# Mutating a minibinder against a Microcella DUF306 protein

The target was a DUF306 domain-containing protein from Microcella, possibly a single domain of it. The binder was a 68-residue miniprotein.

Target sequence: MRALALLAPLALATLLGGCADSAGSIEPLQGSWTLANGSDADGAFIDPTRPVTLEVEGSEFSGNSPCNVYSGTIVARGGGIDLGEGIATTEQACADPEQQALEGRYYAALSDIERAERSSGELVLTGPGVELVFAAD

Starting binder sequence: GRKPYIVFRRLPGDLFEERIRSFETEEEMRRFMRERAEYVRERAPSNRGRALEYRDSEGNRYIVLLRR

A model of the two together, with the target as the first chain:
């Protein structure tokens, strides 16, 4: 009835130490990505005239929106992320009003993202009422 | 450091711009662009940023997005 229970606890603590590699909250975003699907409170993002892309290197991001190019900086915030602070874009008029509206919804969705995680080789960005799922290039 | 001068290139006939380089300073960006392409125009400025357009002799279009 003695001392035999003391052998297991220490090994478990070492497994938790693996999370100390904390370049941490922006790591899931690193790479080159293409939007596979997305949604906001108004529904799915449907039929961009060209692939919507996201490239992330460190805290810097850039890409192609439906009609323009864009860039910004990821800010880590209390266990989450923020991409919405100061997104720069070109301002070419989209060929039609539906693409212009889609582009605005995409930028608004990026501005509302609070979390990033990898799932099944995809990058999943989420926030209140928004989800963006990116496939790896 | 921050590299607010982002250079994109679009090959003739492509729908995509590819990010090819970014720079910390305007002087570095201008040196890079002068050696590769001819300035065309500044696109209409806006609250969301400025953009410069260049072209080279092969028909590539370059956009320099000035962040912040």
């Amino acid at each position: 009835m003695r001392a035999l229970a003391l052998l297991a606890p220490l090994a478990l603590a070492t497994l938790l130490g693996g999370c100390a590699d904390s370049a941490g909250s922006i790591e899931p975003l690193q790479g080159s990505w293409t939007l596979a699907n997305g949604s906001d409170a108004d529904g799915a993002f449907i039929d961009p005239t060209r692939p919507v892309t996201l490239e992330v290197e460190g805290s810097e991001f850039s890409g192609n929106s439906p009609c323009n190019v864009y860039s910004g900086t990821i800010v880590a915030r209390g266990g989450g992320i923020d991409l919405g602070e100061g997104i720069a874009t070109t301002e070419q008029a989209c060929a039609d009003p539906e693409q212009q509206a889609l582009e605005g919804r995409y930028y608004a969705a990026l501005s509302d993202i609070e979390r990033a995680e990898r799932s099944s080789g995809e990058l999943v960005l989420t926030g209140p009422g928004v989800e963006l799922v990116f496939a790896a290039d | 450091g921050r590299k607010p001068y982002i250079v994109f290139r679009r090959l003739p006939g492509d729908l995509f711009e590819e990010r090819i380089r970014s720079f910390e300073t305007e002087e570095e960006m201008r040196r890079f662009m002068r050696e590769r392409a001819e300035y065309v125009r500044e696109r209409a400025p806006s609250n969301r940023g400025r953009a410069l357009e260049y072209r080279d002799s092969e028909g590539n279009r370059y956009i320099v997005l000035l962040r912040r």

The site on the target combined strands and loops. The strands presented acidic E55, E57 and E60, a small or polar stretch from S62 to N64, and the run from V69 to T73. The loops contributed T49 to P51 and G86 to Q92.

Nothing was measured in a laboratory: every structure and every effect was a computed prediction. Each variant was made from, and compared with, the working design, meaning the best one so far. Mutations always refer to binder residues.

## 1. E17P

The predicted effect of E17P was negative. From a binder loop, E17 had formed a salt bridge with target R50, made a backbone hydrogen bond to N64 and rested against V69. With proline, no reliable binding arrangement emerged. Proline lacks both the charge and a backbone NH, and either loss could have mattered.

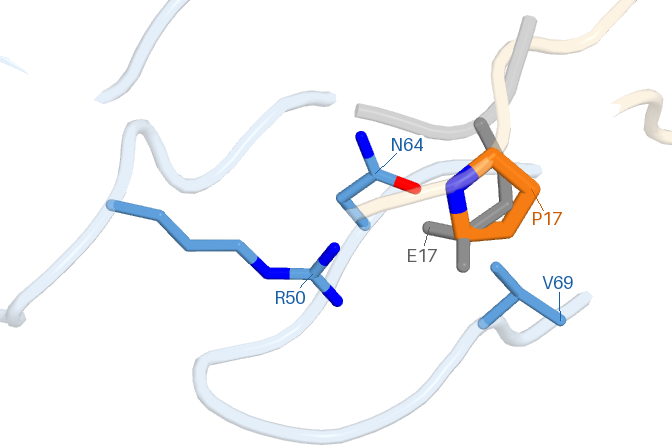
E17P is shown with the old side chain in gray, the new one in orange, and target R50, N64 and V69 in blue. The close-ups each come from a single predicted structure, whose polar contacts are dashed; a bond that most other predictions lack is treated as absent in the text.

## 2. S46R

S46R had a negative predicted effect. This loop serine had lain against target E91 and hydrogen-bonded to it. Arginine might seem a natural partner for glutamate, but the variant could not be placed with confidence, perhaps because the long side chain did not fit.

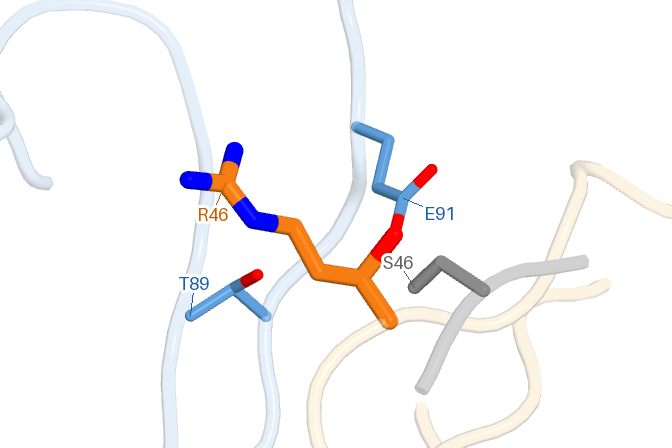
S46R is shown with target T89 and E91.

## 3. L65N

For L65N, the predicted effect was negative. L65, on the binder's fifth strand, had nestled against target V69, Y70, A88 and T89, whereas the variant's placement was uncertain. Asparagine is close to leucine in size but polar, so it probably covered this largely nonpolar patch poorly.

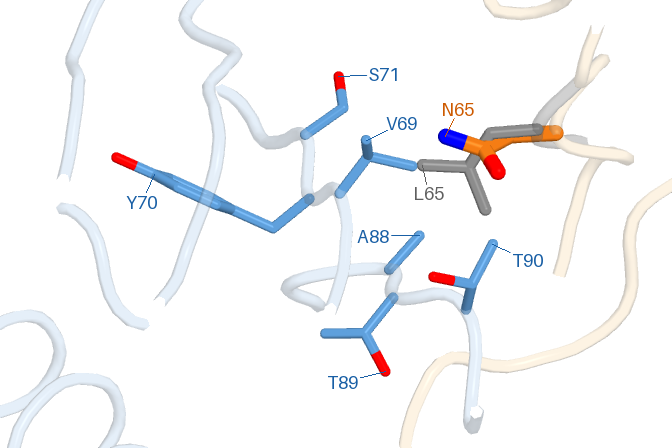
L65N is overlaid on the earlier pose, near target V69, Y70, A88 and T89.

## 4. L15Q

L15Q was neutral in the prediction and was not kept. Loop residue L15 had made a backbone hydrogen bond to target R50, which need not depend on the leucine side chain. That might explain the tolerance, although the variant's complex was too uncertain to show whether the bond survived.

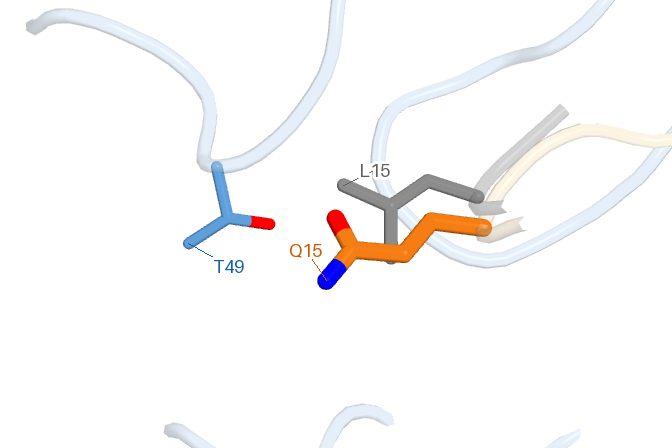
L15Q is shown beside target T49.

## 5. R48Y

The predicted effect of R48Y was also neutral, and arginine stayed. In its loop, R48 had hydrogen-bonded to target T89, backbone to backbone. Tyrosine could in principle do the same, but there was no dependable model of its contacts.

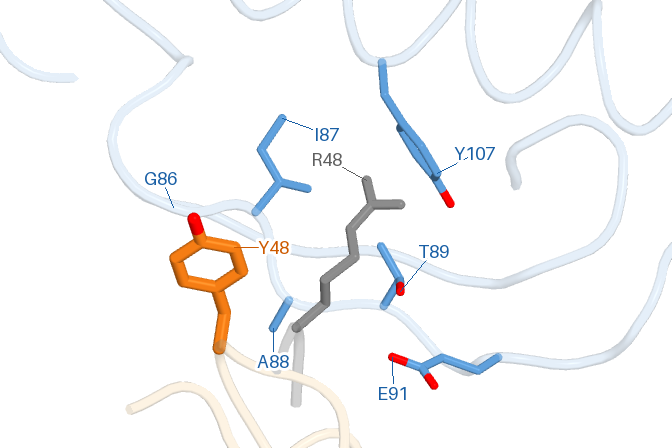
R48Y appears with target G86 to T89, E91 and Y107.

## 6. R2P

R2P made no appreciable predicted difference and was set aside. Both arginine and proline only grazed target E60 from this loop near the binder's N-terminus, suggesting that the position contributed little.

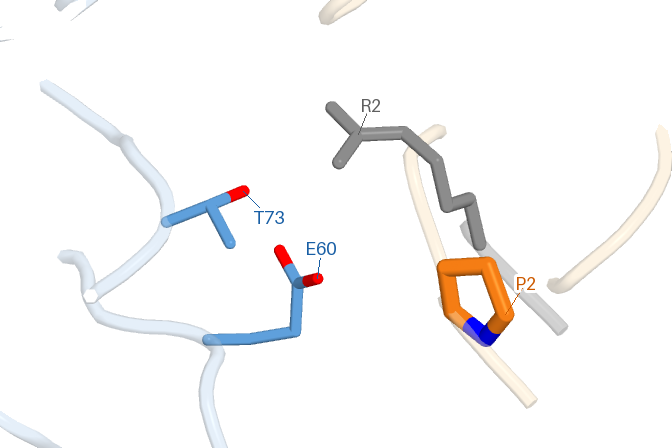
R2P is shown with target E60 and T73.

## 7. L65Y

L65Y came out negative in the prediction. Leucine's fit against target V69, Y70, A88 and T89 gave way to an unresolved arrangement. Tyrosine offers plenty of nonpolar surface, but its flat ring and hydroxyl may have suited the patch poorly. Together with L65N, this suggested a preference for a medium-sized aliphatic side chain.

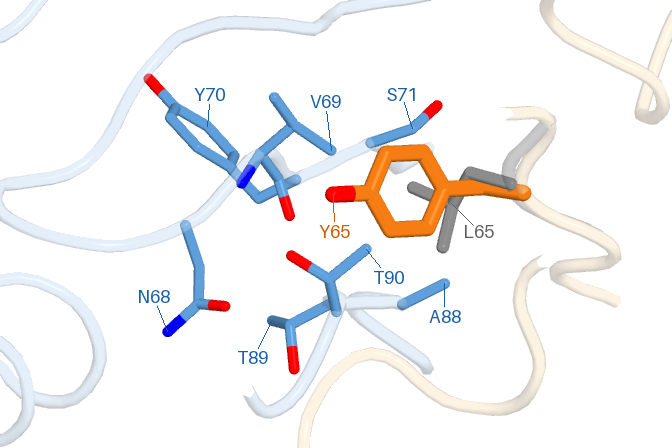
L65Y is overlaid on the earlier pose, with target N68 to S71 and A88 to T90.

## 8. I6E

The effect predicted for I6E was negative. I6, on the first strand, had only brushed target S71, and the variant had no trustworthy placement, so the contacts explained little. Repulsion from the target's acidic E60 was one possibility.

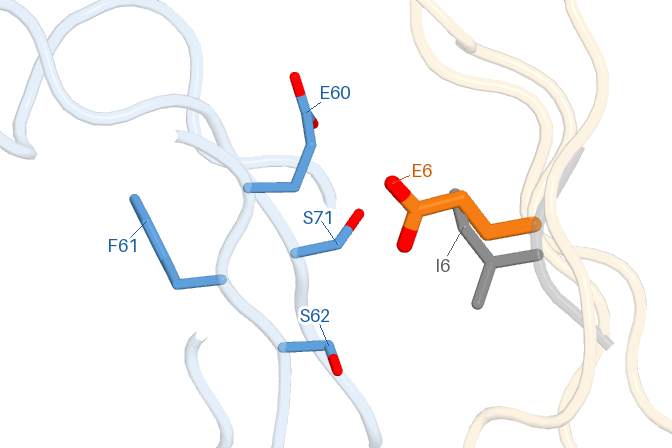
I6E appears with target E60, F61, S62 and S71.

## 9. S46W

S46W gave a negative predicted effect. Serine had hydrogen-bonded to target E91, while tryptophan left the binding geometry in doubt. Two chemically different large residues had now fared worse here, pointing to size as the likely problem.

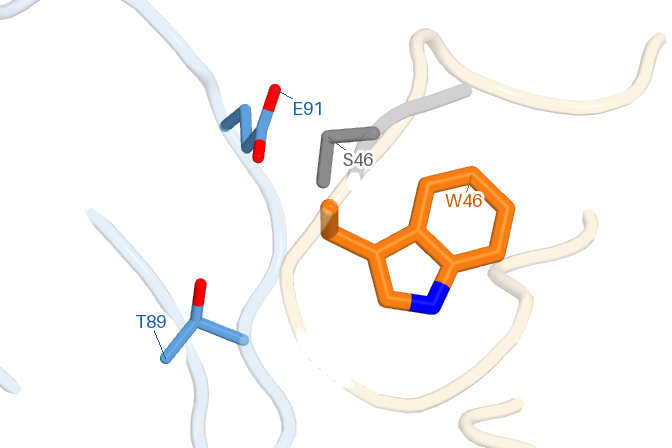
S46W is shown with target T89 and E91.

## 10. I63K

With I63K, the predicted effect was negative. I63, on the fifth strand, had made only glancing contact with target V69 and T90, and the lysine variant found no convincing placement. Such light contacts did not explain the result, though a charge near the nonpolar patch may have been costly.

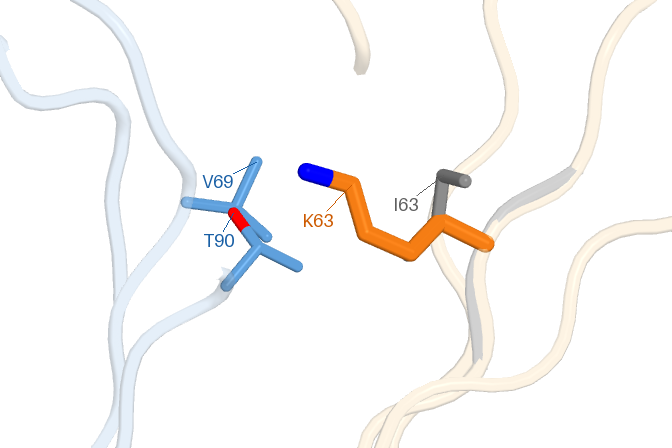
I63K is overlaid on the earlier pose, beside target V69 and T90.

## 11. P45A

P45A had a large positive predicted effect, and this variant replaced the start as the working design. P45 had made no consistent contact, and alanine only skimmed target T89, T90 and E91.

The main changes were in its loop neighbors. Binder A44 gained a backbone-to-backbone hydrogen bond with target E91. Binder S46 gained one with target T89, plus a further hydrogen bond to that residue's backbone. In exchange, S46 lost its bond to E91, and binder L65 lost contact with T89.

Proline restricts backbone geometry, so removing it plausibly let the binder's loop line up along the target's. A residue can shape an interface while hardly touching it.

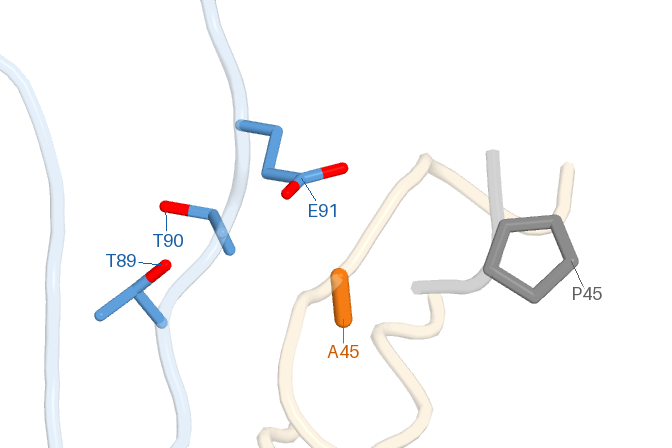
P45A is shown with target T89, T90 and E91, the old binder overlaid on the new pose.

## 12. A45E

The predicted effect of A45E was strongly negative. Alanine had sat lightly against target T89 to E91, but glutamate yielded no reliable complex. Its extra bulk may have disturbed the loop pairing, possibly compounded by repulsion from E91.

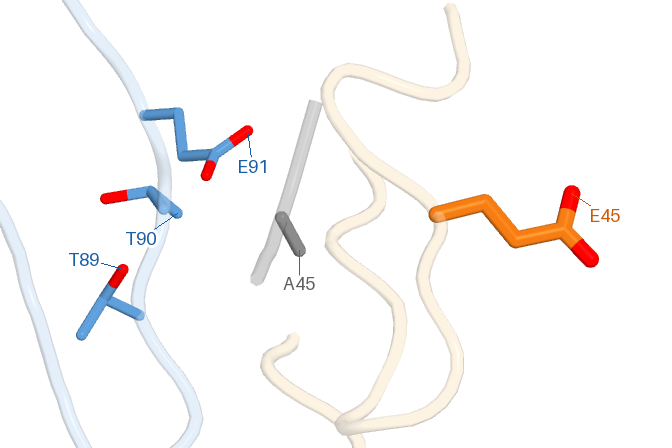
A45E is overlaid on the earlier pose, near target T89, T90 and E91.

## 13. L65Y

Made again in the new working design, L65Y had a large negative predicted effect. Leucine here contacted target V69, Y70, S71 and A88, and tyrosine again left the placement unresolved. The rearranged loop apparently did not make this patch more accommodating.

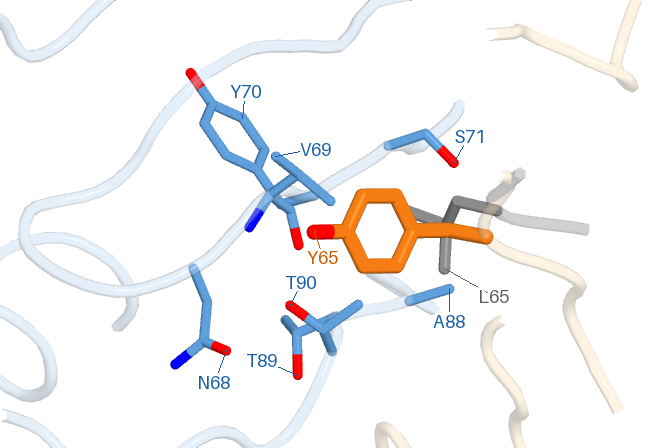
L65Y is overlaid on the earlier pose, among target N68 to S71 and A88 to T90.

## 14. A45R

A45R was strongly negative in the prediction. Alanine's light touch on target T89 to E91 gave way to an uncertain arrangement. Since both charges had now done badly, size seemed a better explanation than charge alone.

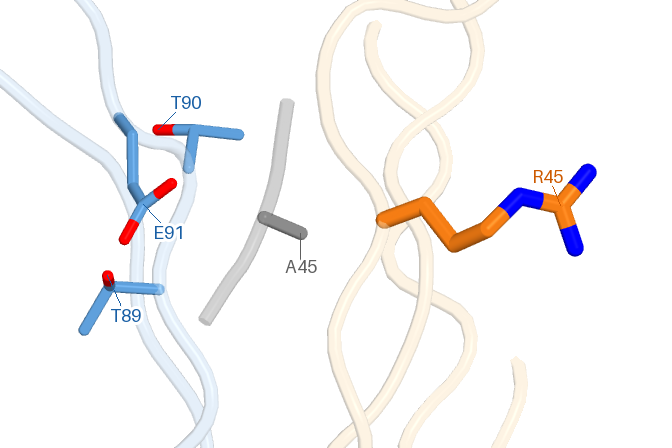
A45R is overlaid on the earlier pose, beside target T89, T90 and E91.

## 15. R19K

R19K produced a large positive predicted effect and joined P45A in the working design. R19, on the second strand, had paired with target E57 at the start, but by now lay against E55 and formed a salt bridge there. Lysine kept the E55 packing without that bridge.

Elsewhere, binder R48 settled against target G86 and A88, and binder L65 regained target T89. Binder S46 lost a hydrogen bond to T89 and its packing against E91. The slimmer cation may have allowed the whole binder to seat better, since the local contacts alone did not explain the gain.

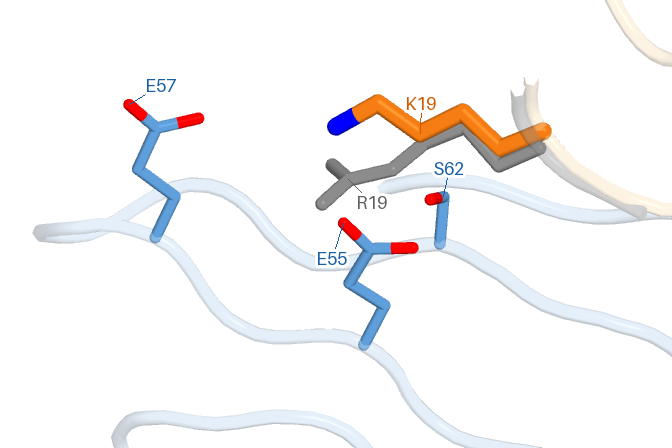
R19K appears with target E55, E57 and S62.

## 16. A45N

For A45N, the predicted effect was large and negative. Asparagine grazed target T89 to E91 just as alanine had, so the contacts offered no explanation. Acidic, basic and neutral replacements had all lost to alanine, as had proline, consistent with a need for a small residue that leaves the backbone unconstrained.

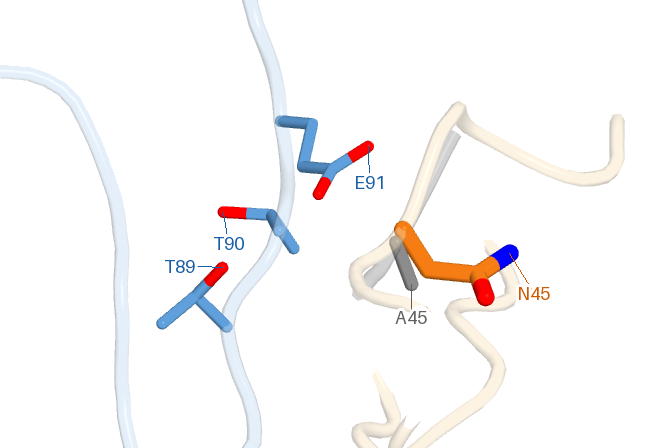
A45N is shown with target T89, T90 and E91.

## 17. F16N

F16N had a positive predicted effect and was carried forward. Loop residue F16 had leaned on target P51, whereas asparagine only brushed R50, P51 and N64. No new contact accounted for the improvement. A smaller polar residue may simply have suited this loop better.

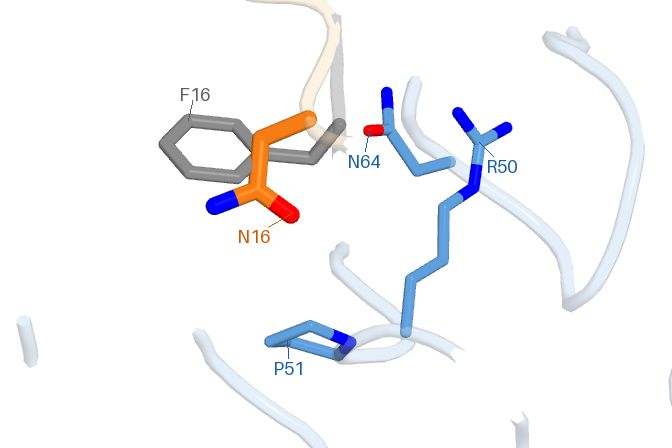
F16N appears with target R50, P51 and N64.

## 18. A44P

The predicted effect of A44P was neutral, so alanine stayed. Proline preserved the loop's backbone hydrogen bond with target E91 and added packing against it. Because proline has no backbone NH, the bond presumably used the binder's carbonyl oxygen.

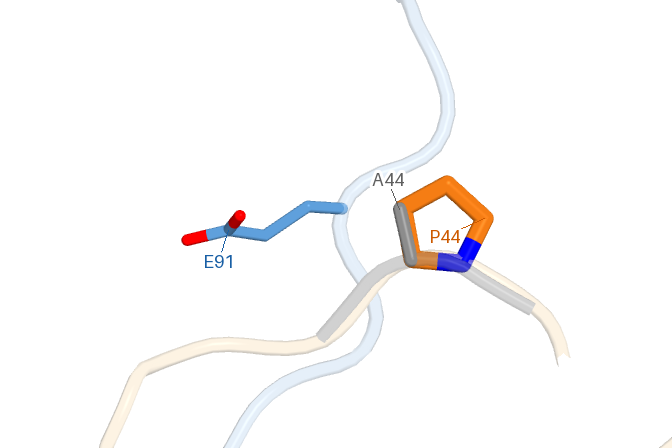
A44P is shown beside target E91.

## 19. A44M

A44M was likewise neutral in the prediction and was not adopted. Methionine kept the backbone bond with target E91 and lay against that residue, while binder L15 gained packing on target R50. The added contacts brought no evident benefit, suggesting that position 44 worked mainly through its backbone.

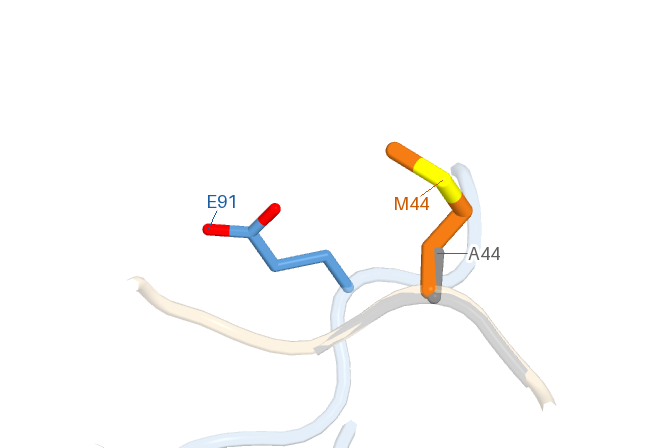
A44M is shown beside target E91.

## The final design and the target's preferences

The best design overall was F16N/R19K/P45A. It ranked far above the start, and its interface was predicted with confidence.

Final binder sequence: GRKPYIVFRRLPGDLNEEKIRSFETEEEMRRFMRERAEYVRERAASNRGRALEYRDSEGNRYIVLLRR

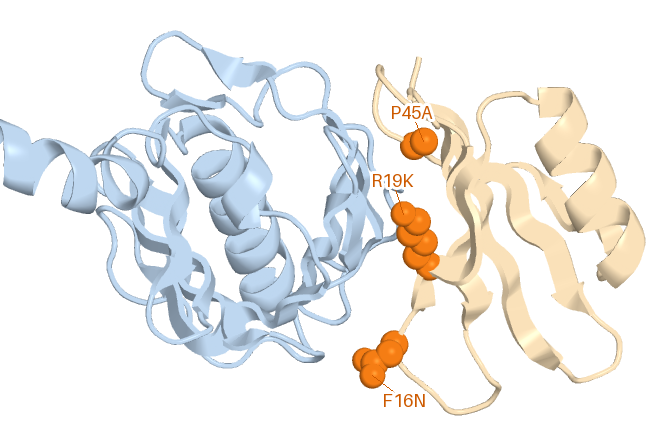
The final complex is shown with the target in pale blue, the binder in pale orange, and the side chains changed by F16N/R19K/P45A as orange spheres.

The predictions favored nonpolar cover around target V69. Binder F8 lay against G63 and V69, and binder L65 against V69, Y70, A88 and T89. Leucine outperformed both a polar and an aromatic replacement.

Complementary charges surrounded that patch. In the final model, binder E17 paired with target R50, binder K19 with target E57, and binder R67 with target E60. R67 also hydrogen-bonded to target S71 and T73. Lysine was much preferred to arginine at 19, while F8 and R67 were never varied.

Along the target's G86 to E91 loop, the predictions favored backbone hydrogen bonds from binder positions 44 and 46, with alanine at 45, serine at 46 and R48 packed alongside. Position 44 tolerated different side chains, and in another binder loop asparagine was preferred to phenylalanine at 16. The choices predicted to be worth avoiding were proline at 17 or 45, larger side chains at 45 or 46, asparagine or tyrosine at 65, glutamate at 6 and lysine at 63.